Interviewer: The target is a type II secretion system chaperone protein, with this sequence: MTQIYDASPKELAAMAQRYLRDGILSRATYCYERLMYLGCLRRTGYLRLALVYTKQGKDNAAERVLNRYRAIYKY

The starting antibody Fv is: VH: EVQLVESGGGLVQPGGSLRLSCAASGFTFDDYAMNWVRQAPGKGLEWVANIWGKIDVDYYVDSVRGRFTISRDNAKNSLYLQMNSLRAEDTAVYYCARHLGPILNLLHLFLGYWGQGTLVTVSS VL: DIQMTQSPSTLSASVGDRVTITCRASQSIFSQLAWYQQKPRKAPKLLIYKASKLESGVPSRFSGSGSGTEFTLTISSLQPDDFATYYCQQSSSDPDTFGGGTKVEIK

Designer: Nothing here is measured in an assay; the structures and all effects on binding are a model's predictions.

Interviewer: Numbering each chain sequentially, with H: for heavy, L: for light and no prefix for the target, what does aspartate in place of L:Phe30 do?

Designer: It ranks worse than the starting design, which remains our template, the best so far. In CDR-L1, the phenylalanine ring rests against Gln56. With aspartate the model cannot place the antibody reliably, so I can only infer that a small, charged group is a poor substitute for that broad surface.

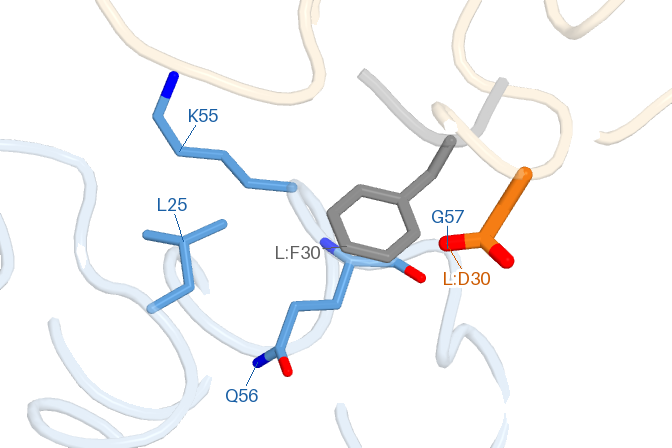
Aspartate in place of L:Phe30 near Lys55, Gln56 and Gly57, with the old side chain gray, the new one orange and target residues blue. Dashes in these pictures mark polar contacts in a single prediction; the discussion ignores those that don't recur across predictions.

Interviewer: And proline in place of L:Lys50?

Designer: That is predicted to impair binding. This CDR-L2 lysine forms a salt bridge with Asp59. Proline has no charge to offer and also constrains the backbone. Either could matter, but the variant's placement is too uncertain to say.

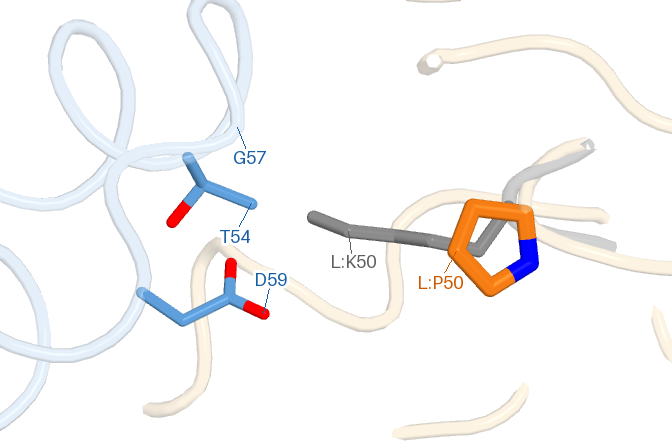
Proline in place of L:Lys50, overlaid on the template's pose beside Thr54, Gly57 and Asp59.

Interviewer: What about arginine in place of L:Lys50?

Designer: It ranks far worse, and again no dependable complex emerges. Arginine keeps the positive charge, so charge alone is evidently not enough. Perhaps its wide, flat tip fits less well beside Asp59 than lysine's compact amine. The lysine stays.

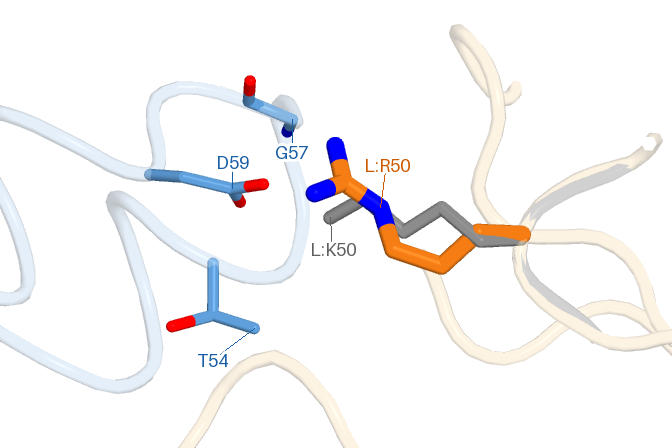
Arginine in place of L:Lys50, overlaid on the template's pose near Thr54, Gly57 and Asp59.

Interviewer: The next step combines isoleucine in place of H:Leu107, phenylalanine in place of H:Leu109 and tyrosine in place of L:Ser91.

Designer: Together they rank worse. In CDR-H3, H:Leu109 lies against Leu51, Thr54 and Lys55, while H:Leu107 grazes Thr54. L:Ser91 just reaches Lys55. Two new rings might crowd this stretch of helix, but without a reliable structure I cannot single out a cause.

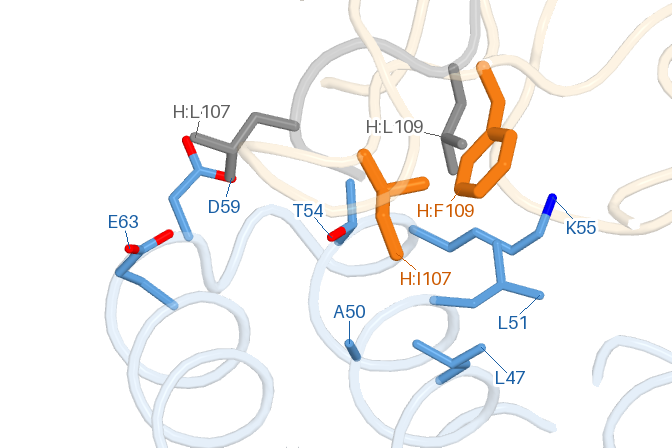
Phenylalanine in place of H:Leu109 and isoleucine in place of H:Leu107, with Leu51, Thr54 and Lys55.

Interviewer: How about glutamate in place of H:Asp58, tyrosine in place of H:Leu104, arginine in place of L:Ser91 and tyrosine in place of L:Ser92?

Designer: The set is predicted to impair binding severely. In the template, H:Asp58 pairs with Arg48, and L:Ser92 hydrogen-bonds to the Lys55 backbone. H:Leu104 nestles among Leu47, Tyr69 and Tyr75, with a backbone hydrogen bond to Arg70. Every replacement is larger, and the arginine could put positive charge near Lys55. Those are only suspects, since the variant's position is unresolved.

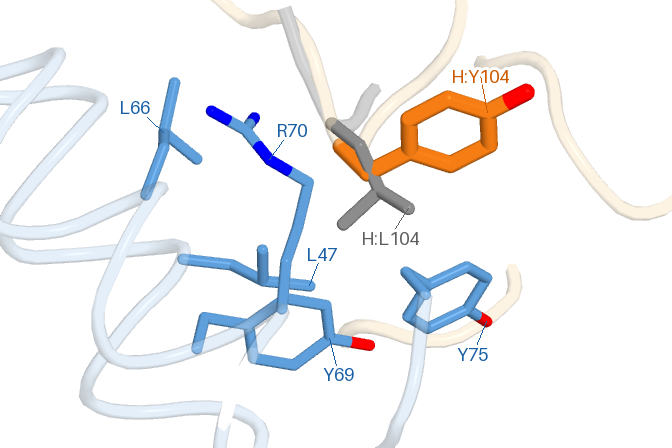
Tyrosine in place of H:Leu104, with Leu47, Tyr69, Arg70 and Tyr75.

Interviewer: What happens with arginine in place of H:Asn105?

Designer: Binding is predicted to improve, and this becomes the template. Both the old and new CDR-H3 side chains only brush Leu66, so the contacts do not explain the gain.

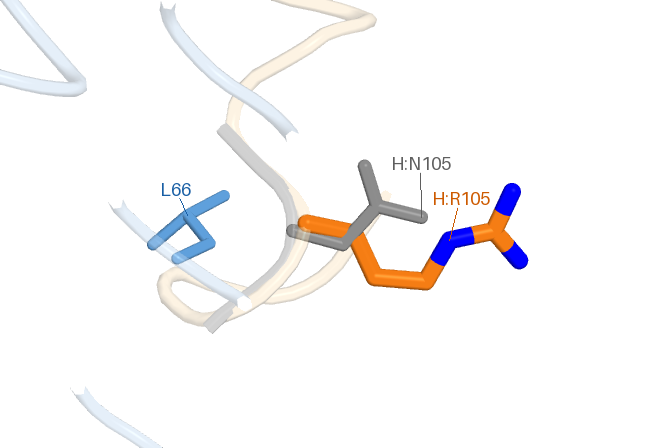
Arginine in place of H:Asn105, beside Leu66.

Interviewer: On that template, what about phenylalanine in place of H:Leu104, isoleucine in place of H:Leu107 and leucine in place of L:Phe30?

Designer: This ranks far worse. The changes affect the contacts of H:Leu104 with Tyr69 and Tyr75, H:Leu107 with Thr54, and L:Phe30 with Gln56, and the model finds no convincing arrangement afterward. All the replacements are hydrophobic, which suggests that shape matters as well as greasiness.

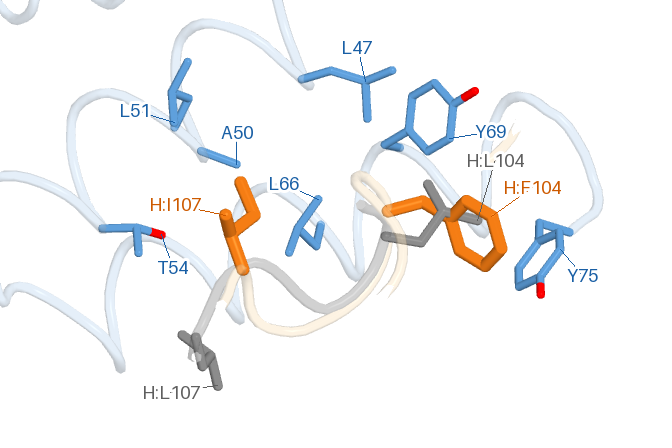
Phenylalanine in place of H:Leu104 and isoleucine in place of H:Leu107, with Thr54, Tyr69 and Tyr75.

Interviewer: Then come threonine in place of H:Lys54, isoleucine in place of H:Asp56, valine in place of L:Phe30 and glycine in place of L:Ser92.

Designer: They are predicted to impair binding. In CDR-H2, threonine gives up the lysine's faint contact with Thr44 and Leu47, while isoleucine skims Arg48 as aspartate does. Valine hardly reaches Gln56, and glycine loses the serine's hydrogen bond to the Lys55 backbone. H:Ile55 picks up Thr44, but the light-chain losses plausibly outweigh that.

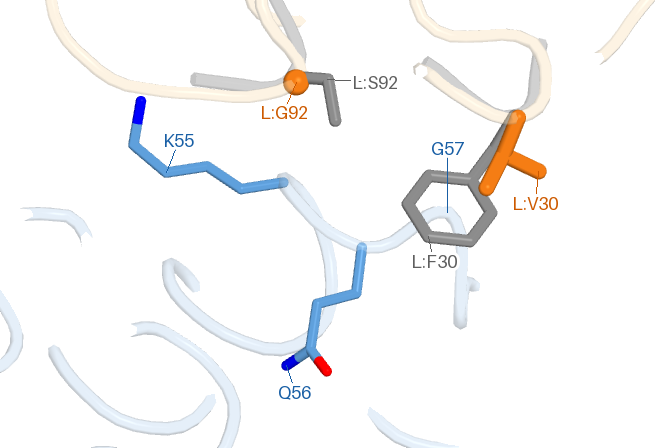
Glycine in place of L:Ser92 and valine in place of L:Phe30, near Lys55, Gln56 and Gly57.

Interviewer: What of tryptophan in place of both H:Ile55 and H:Leu109, arginine in place of L:Lys50 and glutamate in place of L:Asp94?

Designer: That ranks far worse, with no trustworthy complex. H:Ile55 sits against Leu47, Arg48 and Leu51, and H:Leu109 against Leu51, Thr54 and Lys55, so tryptophans may be too bulky. The light-chain changes alter the salt-bridge partners of Asp59 and Lys55. Since the arginine alone ranks far worse in an earlier step, the others cannot be judged separately.

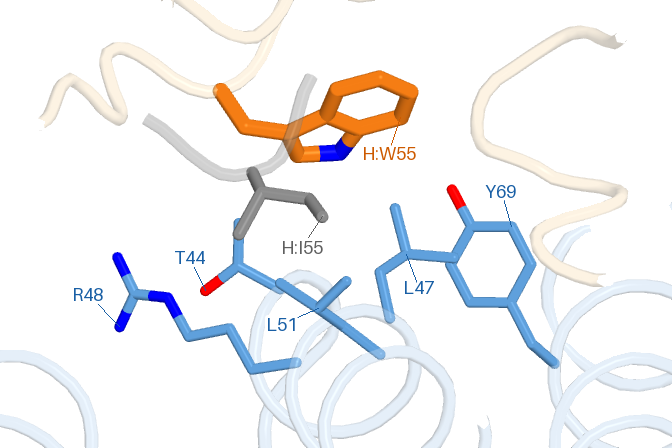
Tryptophan in place of H:Ile55, overlaid on the template's pose by Leu47, Arg48 and Leu51.

Interviewer: And serine in place of H:Asp56, phenylalanine in place of H:Tyr59, glutamine in place of L:Lys50 and threonine in place of L:Ser92?

Designer: The combination ranks worse. Serine still grazes Arg48, phenylalanine leans on Arg21 more fully than tyrosine, and threonine keeps the hydrogen bond to the Lys55 backbone. The clearest loss is at Asp59, where glutamine offers a neutral hydrogen bond instead of a salt bridge. That fits a preference for lysine, though this step does not isolate it.

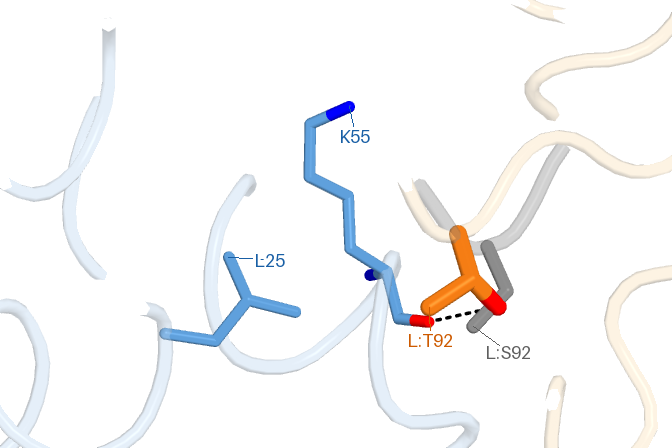
Threonine in place of L:Ser92, with Leu25 and Lys55.

Interviewer: Take leucine in place of H:Ile55, valine in place of H:Leu104, glycine in place of H:Leu106 and tyrosine in place of L:Phe30.

Designer: The model predicts badly impaired binding and cannot settle on a placement. The original residues all touch the target: H:Ile55 around Arg48, H:Leu104 at Tyr69 and Tyr75, H:Leu106 at Ala50 and Leu66, and L:Phe30 at Gln56. Glycine might loosen CDR-H3, but any of these changes could contribute.

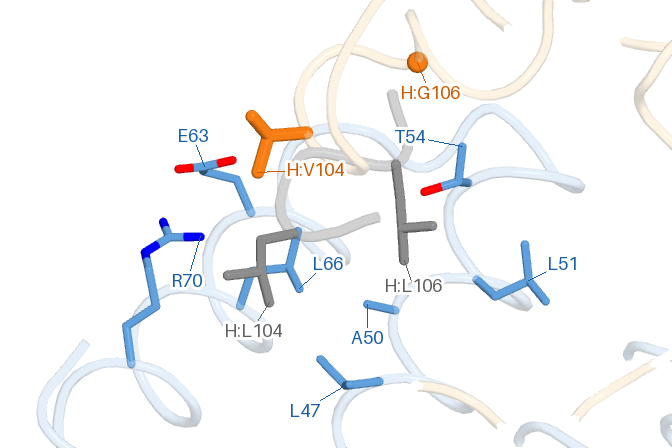
Valine in place of H:Leu104 and glycine in place of H:Leu106, overlaid on the template's pose near Ala50, Leu66 and Arg70.

Interviewer: What does aspartate in place of H:Tyr59 do by itself?

Designer: It ranks worse. Tyrosine touches Leu20 and Arg21 lightly, whereas aspartate makes a salt bridge with Arg21, and H:Ile55 gains contact with Thr44. However, H:Arg65 now lies near Arg21 too. Repulsion between them, or loss of the ring, may cancel the benefit. A new salt bridge does not guarantee a better design.

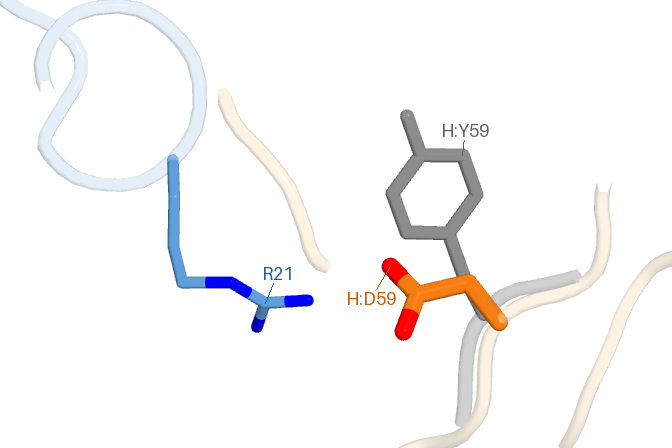
Aspartate in place of H:Tyr59 beside Arg21, with the old binder overlaid on the new pose.

Interviewer: How do valine in place of H:Leu104, serine in place of H:Leu106, asparagine in place of L:Gln32 and glutamine in place of L:Glu55 fare?

Designer: They are predicted to improve binding, and all enter the template. Valine trades Tyr75 for Leu47 while keeping Tyr69 and the backbone bond to Arg70. Serine gives up Ala50 and only brushes Leu66. In CDR-L1, the old glutamine hydrogen-bonds to the Thr54 backbone, and the shorter asparagine bonds to that of Lys55 as well. Neither residue at L:55 makes steady contact.

Elsewhere, H:Tyr59 gains a hydrogen bond to the Leu20 backbone, and L:Phe30 reaches Gly57. The added backbone bonds may help, but the credit belongs to the set. The same valine appears in a far worse combination earlier, so context matters.

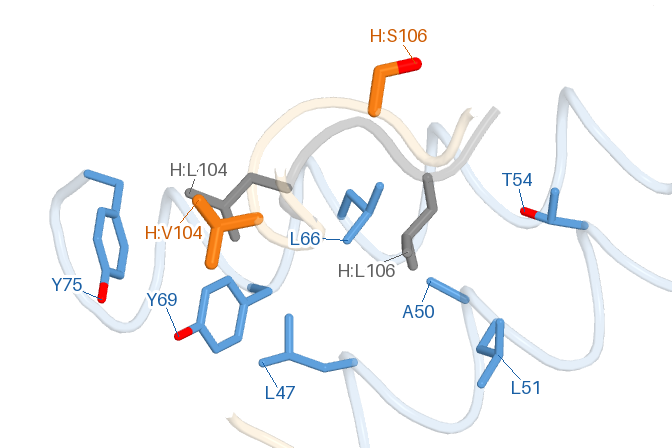
Valine in place of H:Leu104 and serine in place of H:Leu106, with Leu47, Ala50, Leu66 and Tyr69.

Interviewer: And phenylalanine in place of H:Leu107?

Designer: It ranks about the same, so the template keeps leucine. Leucine rests on Leu51 and Thr54, while the ring finds no lasting contact. H:Asp56 gains a backbone hydrogen bond with Arg21, which may offset the loss.

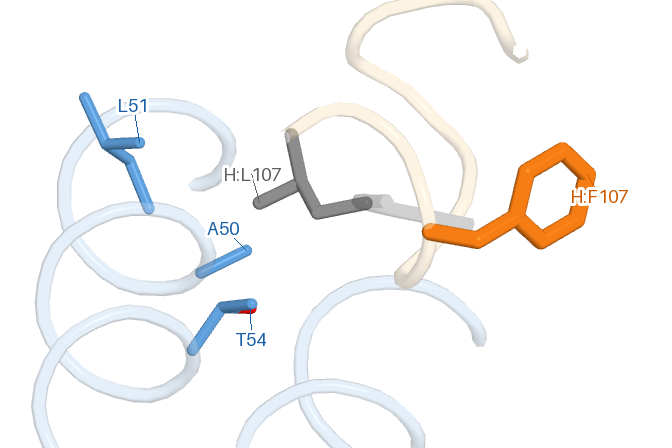
Phenylalanine in place of H:Leu107, near Ala50, Leu51 and Thr54.

Interviewer: What about isoleucine in place of H:Trp52, aspartate in place of H:Ile55, valine in place of L:Phe30 and asparagine in place of L:Asp94?

Designer: These rank far worse, leaving no credible structure. They remove the rings lying against Leu51 and against Gln56 and Gly57, put a charge where isoleucine meets Leu47, and neutralize the salt-bridge partner of Lys55. Several supports probably go at once.

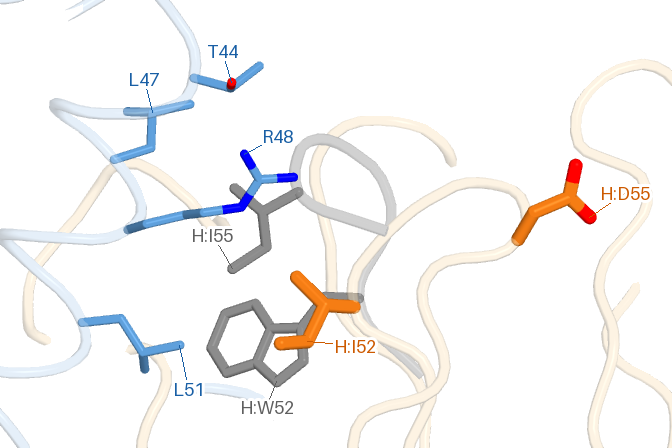
Aspartate in place of H:Ile55 and isoleucine in place of H:Trp52, overlaid on the template's pose by Leu47, Arg48 and Leu51.

Interviewer: What happens with just leucine in place of H:Ile55?

Designer: Predicted binding is essentially unchanged, and isoleucine stays. Leucine preserves the contacts with Leu47 and Arg48, including the backbone hydrogen bond, and adds Leu51, while H:Val104 loses Leu47. Either isomer seems to suit this spot, so this leucine is an unlikely culprit in the earlier combination.

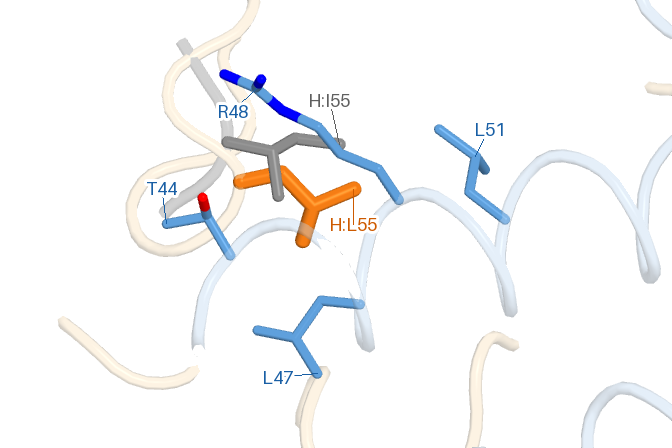
Leucine in place of H:Ile55, with Leu47, Arg48 and Leu51.

Interviewer: Consider valine in place of H:Ile103, phenylalanine in place of H:Leu107 and leucine in place of L:Phe30.

Designer: That is predicted to impair binding sharply. The antibody shifts: valine leaves Leu47 and only skims Leu66, and the new leucine slips from Gln56 and Gly57 to light contact with Leu25 and Lys55. H:Phe107 retains Leu51 and Thr54. H:Ile55 loses its packing against Leu47 and Arg48, and H:Tyr59 its bond to Leu20. New links from H:Asp58 to Arg48 and L:Ser91 to Lys55 apparently cannot compensate. Because H:Phe107 is neutral alone, suspicion falls on the other changes or the combination.

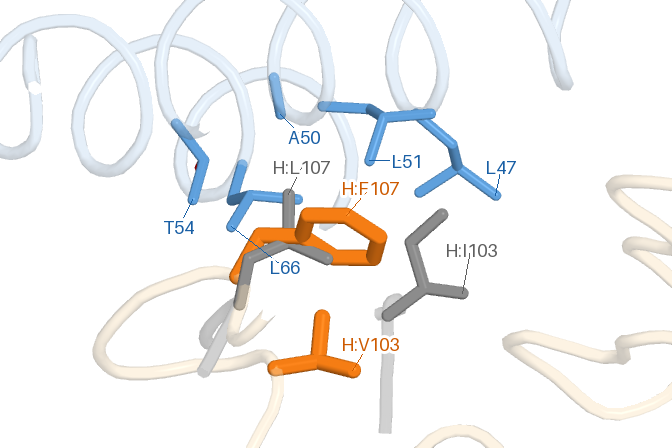
Phenylalanine in place of H:Leu107 and valine in place of H:Ile103, with Leu47, Leu51, Thr54 and Leu66.

Interviewer: And tyrosine in place of H:Trp52, leucine in place of H:Val57 and glutamate in place of L:Asp96?

Designer: This ranks better and becomes the template. Tyrosine keeps a ring against Leu51. Where valine only grazes Leu20 and Arg48, the longer leucine settles against Leu20 and Arg21, and neighboring H:Asp56 gains a backbone hydrogen bond with Arg21. Neither acid at L:96 contacts the target steadily. Fuller packing by CDR-H2 is a plausible explanation, though no change is isolated.

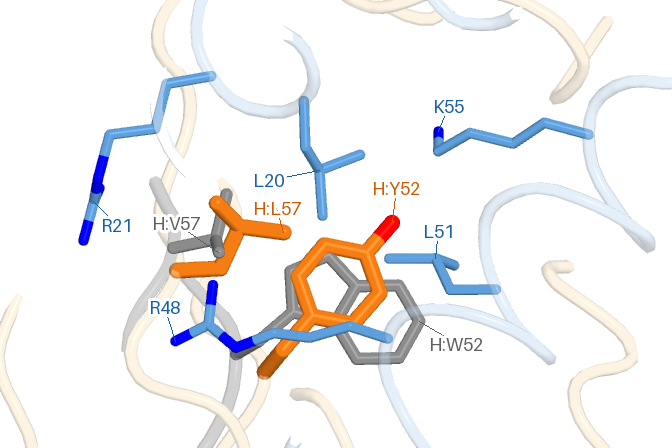
Leucine in place of H:Val57 and tyrosine in place of H:Trp52, with Leu20, Arg21 and Leu51.

Interviewer: Which design comes out best overall?

Designer: That one, which ranks far better than the start, with a moderately confident predicted interface. It carries forward H:Tyr52, H:Leu57, H:Val104, H:Arg105, H:Ser106, L:Asn32, L:Gln55 and L:Glu96.

Its sequence is: VH: EVQLVESGGGLVQPGGSLRLSCAASGFTFDDYAMNWVRQAPGKGLEWVANIYGKIDLDYYVDSVRGRFTISRDNAKNSLYLQMNSLRAEDTAVYYCARHLGPIVRSLHLFLGYWGQGTLVTVSS VL: DIQMTQSPSTLSASVGDRVTITCRASQSIFSNLAWYQQKPRKAPKLLIYKASKLQSGVPSRFSGSGSGTEFTLTISSLQPDDFATYYCQQSSSDPETFGGGTKVEIK

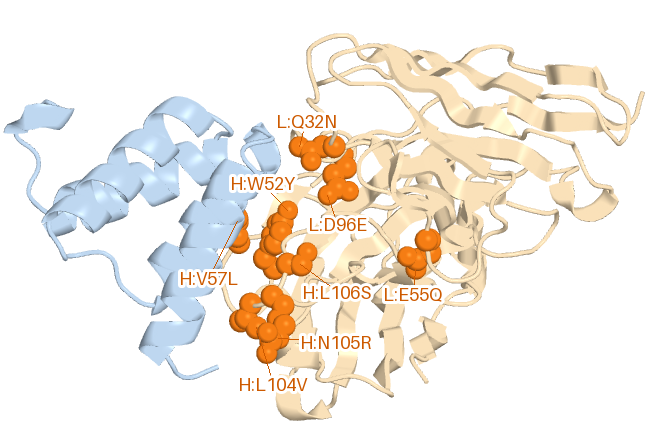
The whole final complex, with the target pale blue, the binder pale orange and side chains that differ from the start as orange spheres.

Interviewer: So what does this target want from a binder?

Designer: The predictions favor moderately sized hydrophobic side chains along the helix bearing Leu47, Leu51 and Thr54: isoleucine or leucine at H:55, with H:Ile103, H:Leu107, H:Leu109 and a ring at H:52. H:Val104 covers Tyr69 and bonds through its backbone to Arg70. Around Leu20 and Arg21, they favor H:Leu57 and H:Tyr59, with H:Asp58 now pairing with Arg21. H:Arg105 is favored for unclear reasons, despite ending up near the like-charged Arg70.

On the light chain, they favor L:Phe30 against Gln56 and Gly57, small polar L:Asn32 and L:Ser92 bonding to the backbone around Lys55, and salt bridges from L:Lys50 to Asp59 and L:Asp94 to Lys55.

The clearest things to avoid are replacing L:Lys50, even with arginine, and trading the rings at L:30 or H:59 for aspartate. Large aromatics at H:55, H:104 and H:109 also look unfavorable, though that evidence comes only from combined changes.